# Reshaping a minibinder against a bacterial UBC core domain

The target is a bacterial protein containing a UBC core domain, the fold known from ubiquitin-conjugating enzymes. The site is a mainly helical surface bordered by strands, and the binder is a 64-residue miniprotein.

Target sequence: MSLLDSEVGKRRLLTIEIPVIERYNEGRDPDFRIRAHRVGAALVLSYRLKPGHNVYEMETRLVSSYPTVPPETRVLTALKHCPHLLEGQTMCLWRQGSTRTTSRWDPSRFTCIFAIQAAWRWLACYEIWHETGEWPLPEAK

Starting binder: MEPELIDKFIIPLDGRLRIVEVYRDPDGKVMIEVFNPDDPDTPLYKPIRMDEELAEVLIDILKN

Computed backbone of the complex, before any changes:
Amino acid sequence: MSLLDSEVGKRRLLTIEIPVIERYNEGRDPDFRIRAHRVGAALVLSYRLKPGHNVYEMETRLVSSYPTVPPETRVLTALKHCPHLLEGQTMCLWRQGSTRTTSRWDPSRFTCIFAIQAAWRWLACYEIWHETGEWPLPEAK
Amino acid sequence: MEPELIDKFIIPLDGRLRIVEVYRDPDGKVMIEVFNPDDPDTPLYKPIRMDEELAEVLIDILKN
């Protein structure tokens, strides 16, 4: 089912994803609000995060098979070399075979906001790792 | 001040035709409501107010 072109996908946007985006944005500094735009069959969310010292430009892509398929999250800000990144600075947030329930994507419980929160935690870990050499929390493995 | 109706259109949703009404509030936020044609007084979903930019994206998606 296509997120942007199906009745089911449109209902999910109307009743879940858009409302949670607006709730996230309410009262937030305009420079840190989630903005959305369509790219082909995907809805792309652009936002900034500041978990500690630095501001990161972020992109979370709600692909055509979302929410069945988890969103894809990238850091647009160039990071120093990090073994925990995938190709193209894509964050490894989800793994279906993971023993951790927060790393197994669950369309009945998670929204795009949960993915943004996971990205925030990843960046917090990145900053600590850069300063200390240790990744402080388990990865999605 | 009262909300201004700025768009009204029909979409297929959940296997039925639905009426979508779009209002602009005095503070510039946009509100979207969805109705069954035979019950225009009761929104099918909780109305939500959003920034105009986000509303424009959602409206475009709904119309296509």

All structures here are predicted, and every gain or loss in binding is computed from them, not measured. Each trial alters the working design, meaning the best so far, and is compared with it. Changes carry forward only when they rank higher.

## Trial 1

The binder receives lysine in place of Pro12, which grazes target Glu7, and tyrosine in place of Leu54, a helix residue resting on target Ile18. The pair ranks lower, and no reliable binding pose emerges. Tyrosine may be too bulky here, but neither change is tested alone.

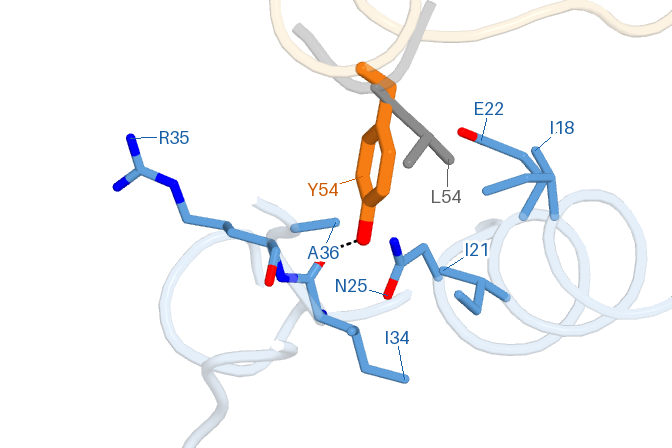
Tyrosine (orange) in place of Leu54 (gray), with target residues including Ile18, Ile21 and Glu22 in blue. Only one of the repeated predictions is pictured each time, with dashes for its possible hydrogen bonds; the text counts only contacts that most of the models share.

## Trial 2

Tryptophan goes in place of Asp14, a loop residue that forms a salt bridge with target Arg11 and a backbone hydrogen bond with target Glu7. The change is predicted to impair binding, and the binder's placement becomes uncertain. Losing the negative charge opposite the arginine is a plausible cause.

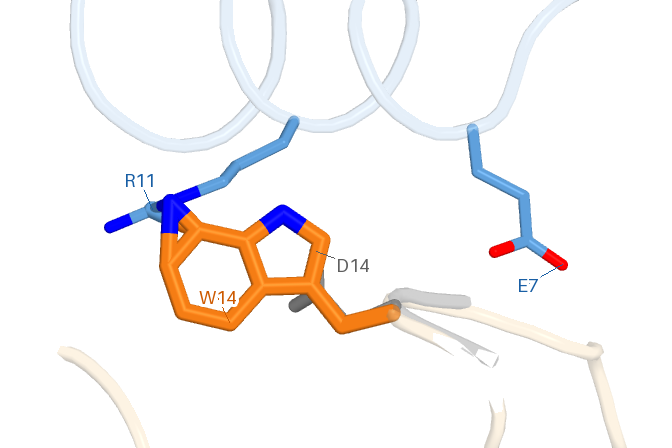
Tryptophan in place of Asp14, beside target Glu7 and Arg11.

## Trial 3

On the binder's fourth strand, leucine goes in place of Arg49, which only brushes target Glu22. This ranks higher and is kept. The leucine also makes little contact, so any benefit may be indirect: binder Val57 now meets target Ala36, and binder Leu58 takes over from Val34 against target Leu14.

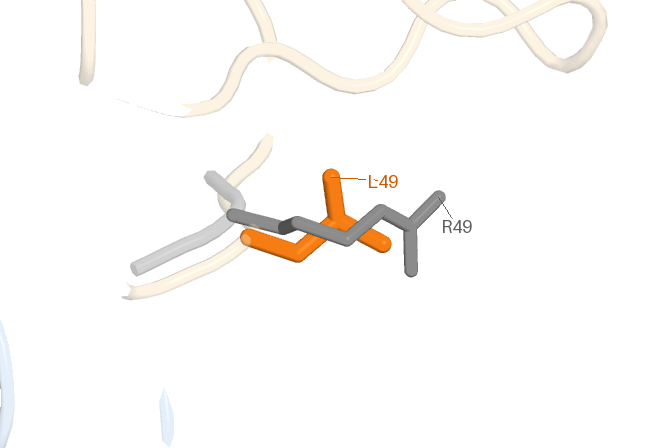
Leucine in place of Arg49, with no target residue near enough to draw.

## Trial 4

Next comes tyrosine in place of Val57, which reaches from the binder's helix to Ala36 on a target strand. The variant scores far below the working design and has no dependable pose. A large, rigid ring probably cannot fit between helix and strand.

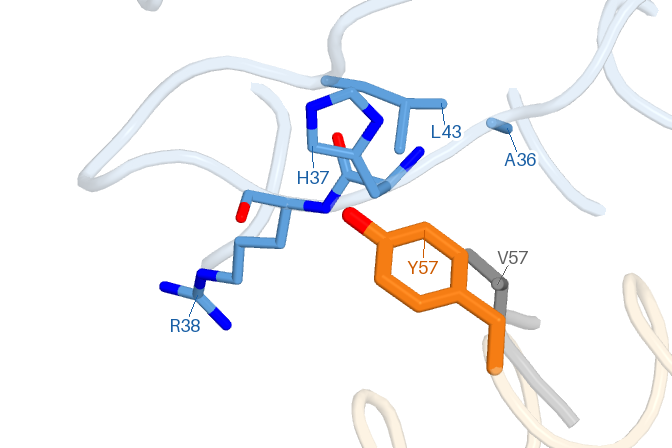
Tyrosine in place of Val57, laid onto the earlier pose near target Ala36, Arg38 and Leu43.

## Trial 5

At the same contact with target Ala36, leucine goes in place of Val57. The change is predicted to be helpful and carries forward. Leucine retains that contact and adds target Leu43, suggesting that a little extra length fills a hydrophobic gap. Binder Asn64 also gains hydrogen bonds to target Asp5 and Lys10, while binder Asp14 loses its packing against target Arg11.

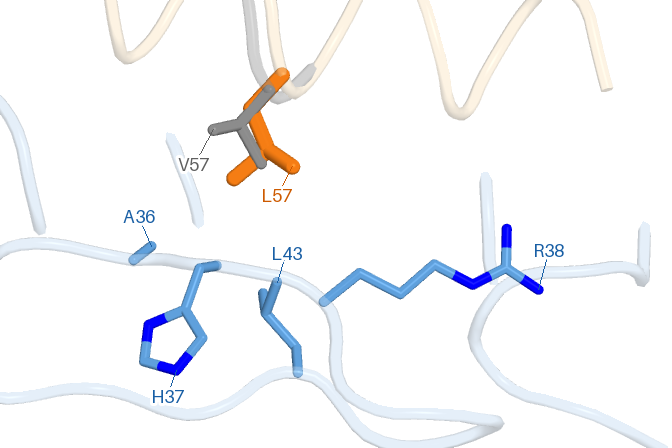
Leucine in place of Val57, beside target Ala36, Arg38 and Leu43.

## Trial 6

The helix takes isoleucine in place of Leu57, which contacts target Ala36 and Leu43, and aspartate in place of Leu62, which skims target Lys10 and Leu14. The result ranks far lower, with no trustworthy pose. Isoleucine's branching near the backbone may fit poorly, or aspartate may bring charge too close to a nonpolar surface.

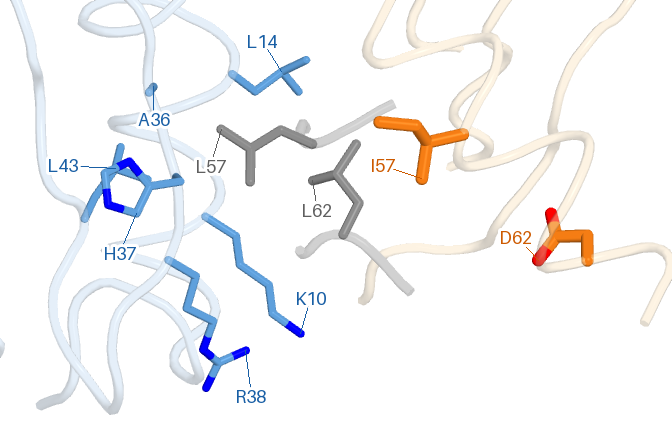
Isoleucine in place of Leu57 and aspartate in place of Leu62, laid onto the earlier pose near target Lys10, Leu14, Ala36 and Leu43.

## Trial 7

Alanine goes in place of Met50, a loop residue lying against target Ile18 and Glu22. This is predicted to be very harmful. Alanine hardly reaches the glutamate and misses the isoleucine. This design apparently relies on methionine to cover that patch, and new packing by binder Asp14 and Ile48 does not compensate.

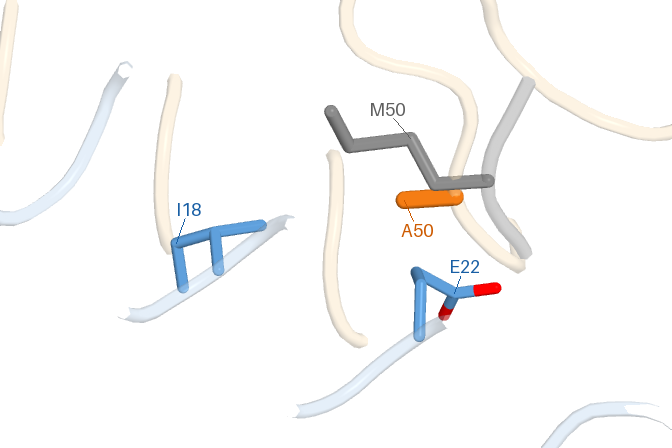
Alanine in place of Met50, beside target Ile18 and Glu22.

## Trial 8

This trial puts asparagine in place of Leu57, the partner of target Ala36 and Leu43, and tryptophan in place of Ile61, the partner of target Leu4 and Leu13. The variant is far inferior by the score and cannot be placed reliably. Both hydrophobic contacts could suffer, one from polarity and the other from bulk.

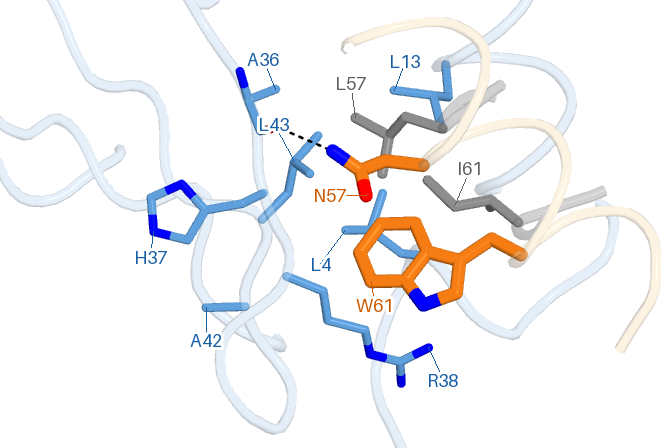
Asparagine in place of Leu57 and tryptophan in place of Ile61, near target Leu4, Leu13, Ala36 and Leu43.

## Trial 9

The binder's strands receive leucine in place of Met31 and valine in place of Pro47. Neither old residue touches the target consistently. Together the changes score above the working design, and both stay.

Binder Leu31 makes no steady contact, but Val47 settles against target Leu14 and Pro19. Binder Leu49 now covers target Ile18 and Glu22, while binder Met50 leaves that isoleucine and gains a backbone hydrogen bond to the glutamate. Binder Lys29 loses its salt bridge to the same glutamate, and binder Ile48 leaves target Pro19. Valine suits strands better than proline and may reseat this edge, though its contribution is not isolated.

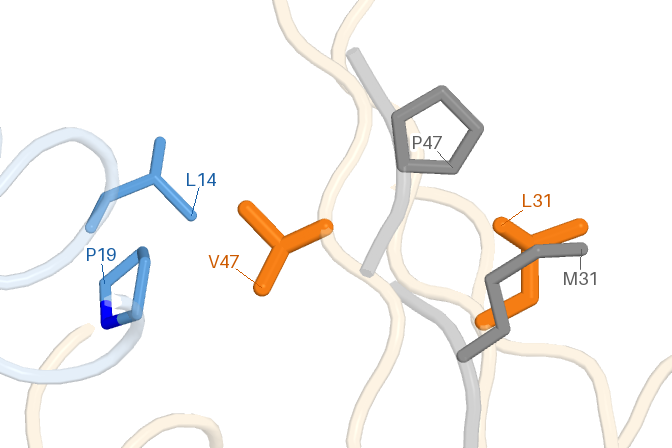
Valine in place of Pro47 and leucine in place of Met31, with target Leu14 and Pro19.

## Trial 10

Phenylalanine goes in place of Leu62, which lightly touches target Lys10 and Leu14. The design ranks far lower. The ring presses against both residues, while binder Asn64 loses its backbone hydrogen bond to target Lys10. The added contact may come at the cost of displacing the helix end.

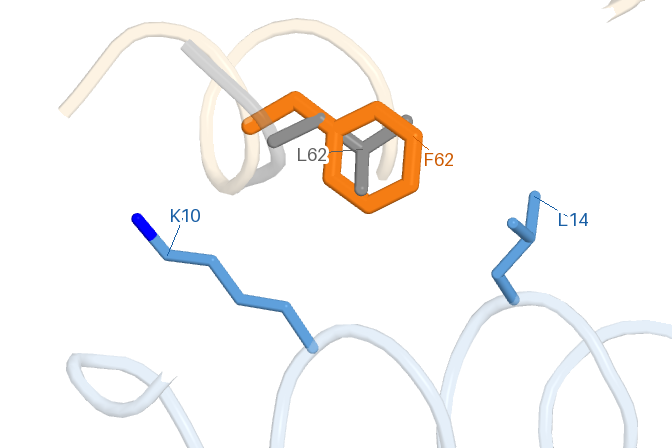
Phenylalanine in place of Leu62, beside target Lys10 and Leu14.

## Trial 11

Alanine in place of Asn36, a loop residue without steady target contact, accompanies glutamate in place of Tyr45. The tyrosine lies across target Arg11, Leu14 and Thr15 and hydrogen-bonds to the arginine. The pair is predicted to impair binding. Glutamate forms a salt bridge with target Arg11 but loses target Leu14, so charge pairing may be a poor trade for the ring's coverage. The alanine could also contribute.

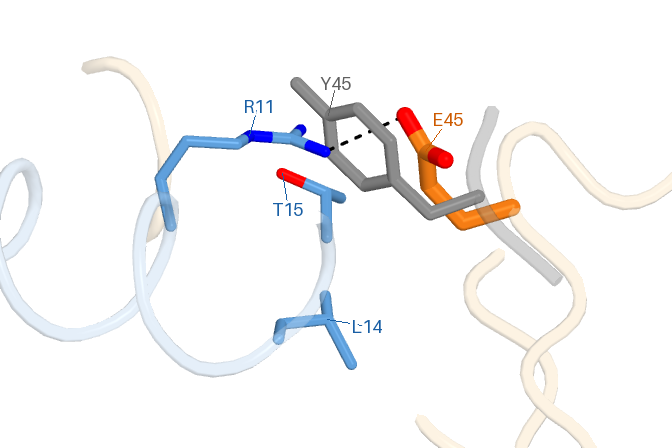
Glutamate in place of Tyr45, beside target Arg11, Leu14 and Thr15.

## Trial 12

Glutamine goes in place of Met50, whose contact is now a backbone hydrogen bond to target Glu22. The variant is superior by the score and becomes the working design. The contacts are unchanged and do not explain the gain. With binder Leu49 covering target Ile18, a long polar side chain may now suit this loop.

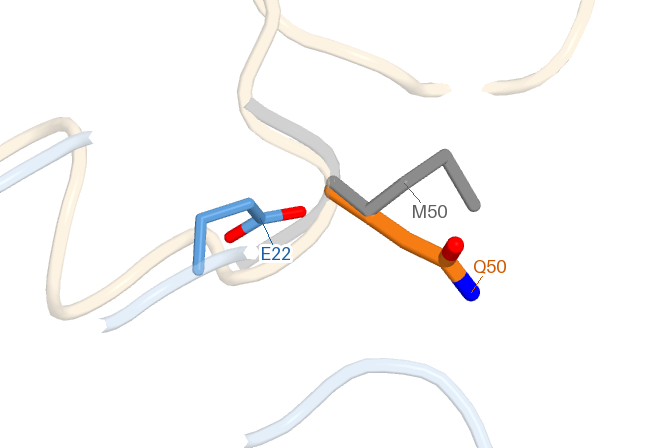
Glutamine in place of Met50, beside target Glu22.

## Trial 13

The helix receives glutamine in place of Leu58, which rests on target Leu14 and Ile18, and aspartate in place of Ile61, which meets target Leu4 and Leu13. This scores far below the working design, leaving no convincing pose. Burying polar groups against these hydrocarbon side chains probably strips away water without supplying replacement hydrogen bonds.

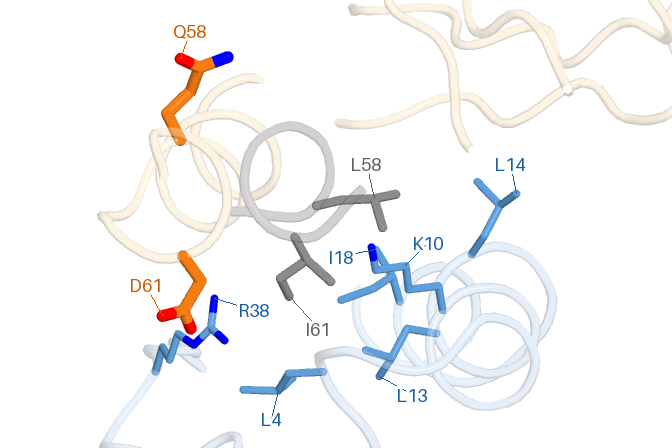
Glutamine in place of Leu58 and aspartate in place of Ile61, laid onto the earlier pose near target Leu4, Leu13, Leu14 and Ile18.

## Trial 14

Phenylalanine is tried in place of Leu49, which sits against target Ile18 and Glu22. It ranks lower. The ring keeps both partners, but binder Leu54 loses target Ile18, and binder Asp51 approaches the like-charged target Glu22. The larger side chain seems to disturb its neighbors.

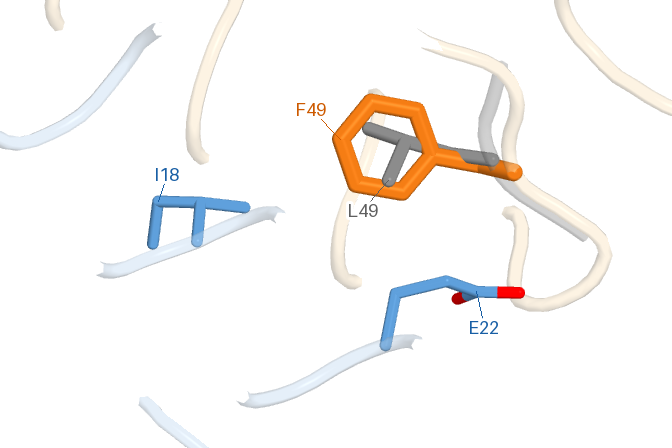
Phenylalanine in place of Leu49, beside target Ile18 and Glu22.

## Trial 15

Glutamate goes in place of Leu62, at the fringe of target Lys10 and Leu14. The change is predicted to impair binding severely, and the model finds no secure pose. Despite the nearby lysine, negative charge seems unwelcome. Leucine may instead help support the binder's own helix packing.

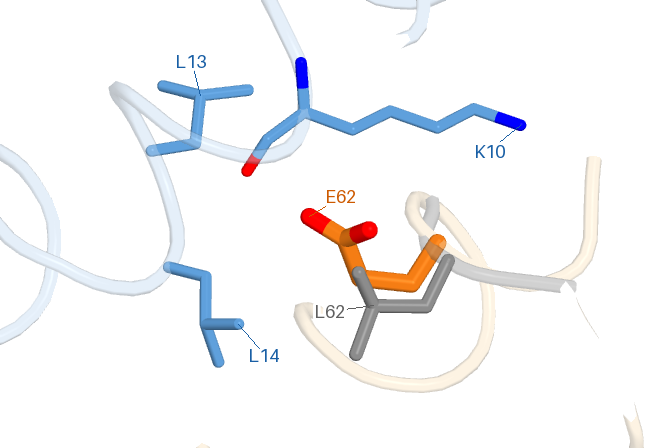
Glutamate in place of Leu62, laid onto the earlier pose near target Lys10, Leu13 and Leu14.

## Trial 16

The binder takes lysine in place of its Leu13, which contacts target Glu7 and Arg11, and arginine in place of Leu57, which contacts target Ala36 and Leu43. The variant ranks far lower, and its placement is unresolved. Lysine might repel target Arg11, or the new arginine might bury charge in a hydrophobic spot.

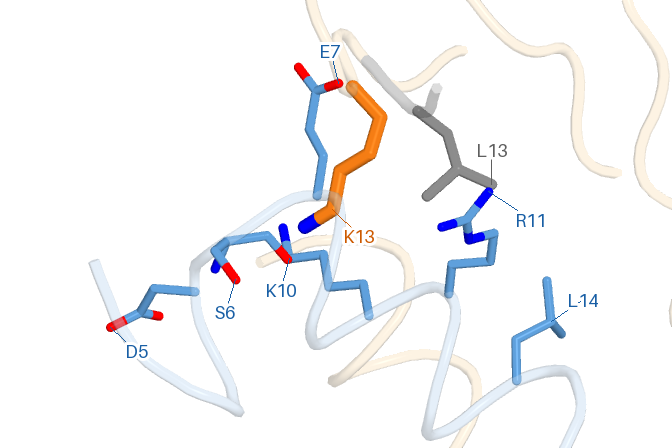
Lysine in place of binder Leu13, laid onto the earlier pose near target Glu7, Lys10 and Arg11.

## Trial 17

Isoleucine goes in place of both Leu49 and Leu54. Each leucine touches target Ile18 and Glu22, and the latter also reaches target Ile21. The pair is inferior by the score. Binder Ile49 keeps its partners, but binder Ile54 holds only target Ile18, and binder Val47 loses target Pro19. With size and hydrophobicity nearly unchanged, shape is the likely cause.

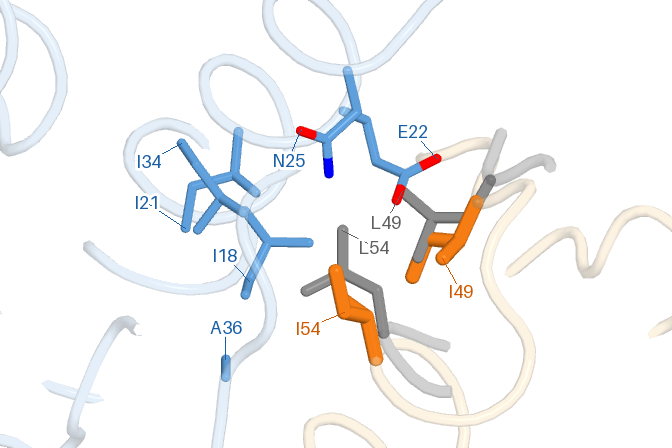
Isoleucine in place of Leu49 and Leu54, near target Ile18, Ile21 and Glu22.

## Trial 18

Lysine goes in place of Glu2 and threonine in place of Ile10, neither of which has a lasting target contact. The combination ranks higher and is kept. The new residues also lack steady contacts, although binder Pro12 now nestles against target Glu7. The effect is presumably indirect and cannot be assigned to either change.

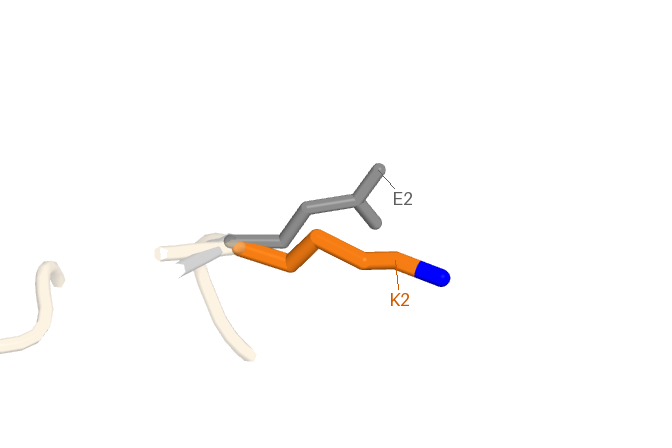
Lysine in place of Glu2, with no target residue near enough to draw.

## Trial 19

Valine goes in place of Leu58, the helix residue spanning target Leu14 and Ile18. This is predicted to be harmful. Valine reaches only the isoleucine, and binder Pro12, Leu54 and Leu57 lose target Glu7, Ile21 and Leu43, respectively. A shorter side chain, less suited to a helix, probably loosens the wider fit.

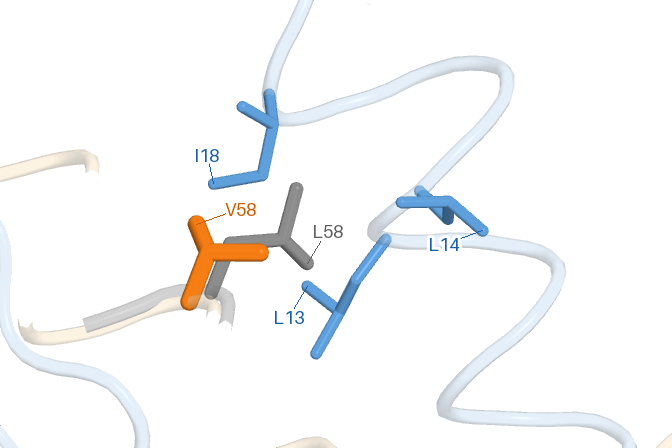
Valine in place of Leu58, beside target Leu13, Leu14 and Ile18.

## The resulting design

The best design comes from trial 18 and ranks far above the start. It carries Lys2, Thr10, Leu31, Val47, Leu49, Gln50 and Leu57.

Final binder: MKPELIDKFTIPLDGRLRIVEVYRDPDGKVLIEVFNPDDPDTPLYKVILQDEELAELLIDILKN

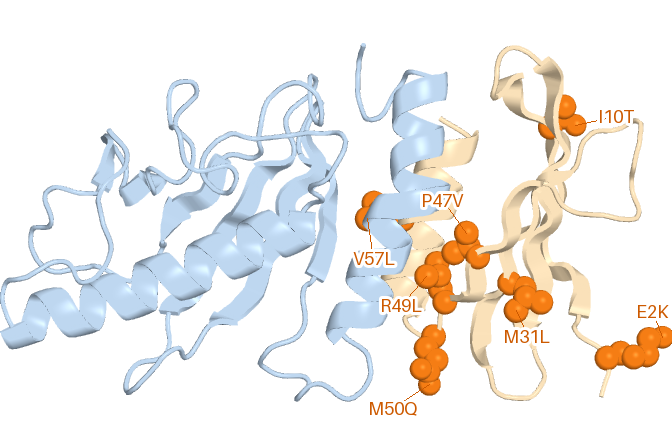
The final complex, with the target pale blue, the binder pale orange and side chains that differ from the start as orange spheres.

## What this target wants

The predictions favor a binder helix with medium-sized aliphatic side chains: Leu54 against target Ile18 and Ile21, Leu57 against target Ala36 and Leu43, Leu58 against target Leu14 and Ile18, and Ile61 against target Leu4 and Leu13. On the neighboring binder strand, aromatic Tyr45 and aliphatic Val47 and Leu49 extend this cover along the target's helix.

Around that core, the favored design has polar contacts. Binder Asp14 pairs with target Arg11, binder Glu53 (never varied) pairs with target Arg35, and binder loops make backbone hydrogen bonds to target Glu7 and Glu22.

The predictions disfavor aromatic rings at binder positions 14, 49, 57 and 62, shortening to alanine at 50 or valine at 58, and negative charge at 62. Paired changes also argue against polar residues on the helix's contact face, and against assuming that isoleucine can stand in for leucine.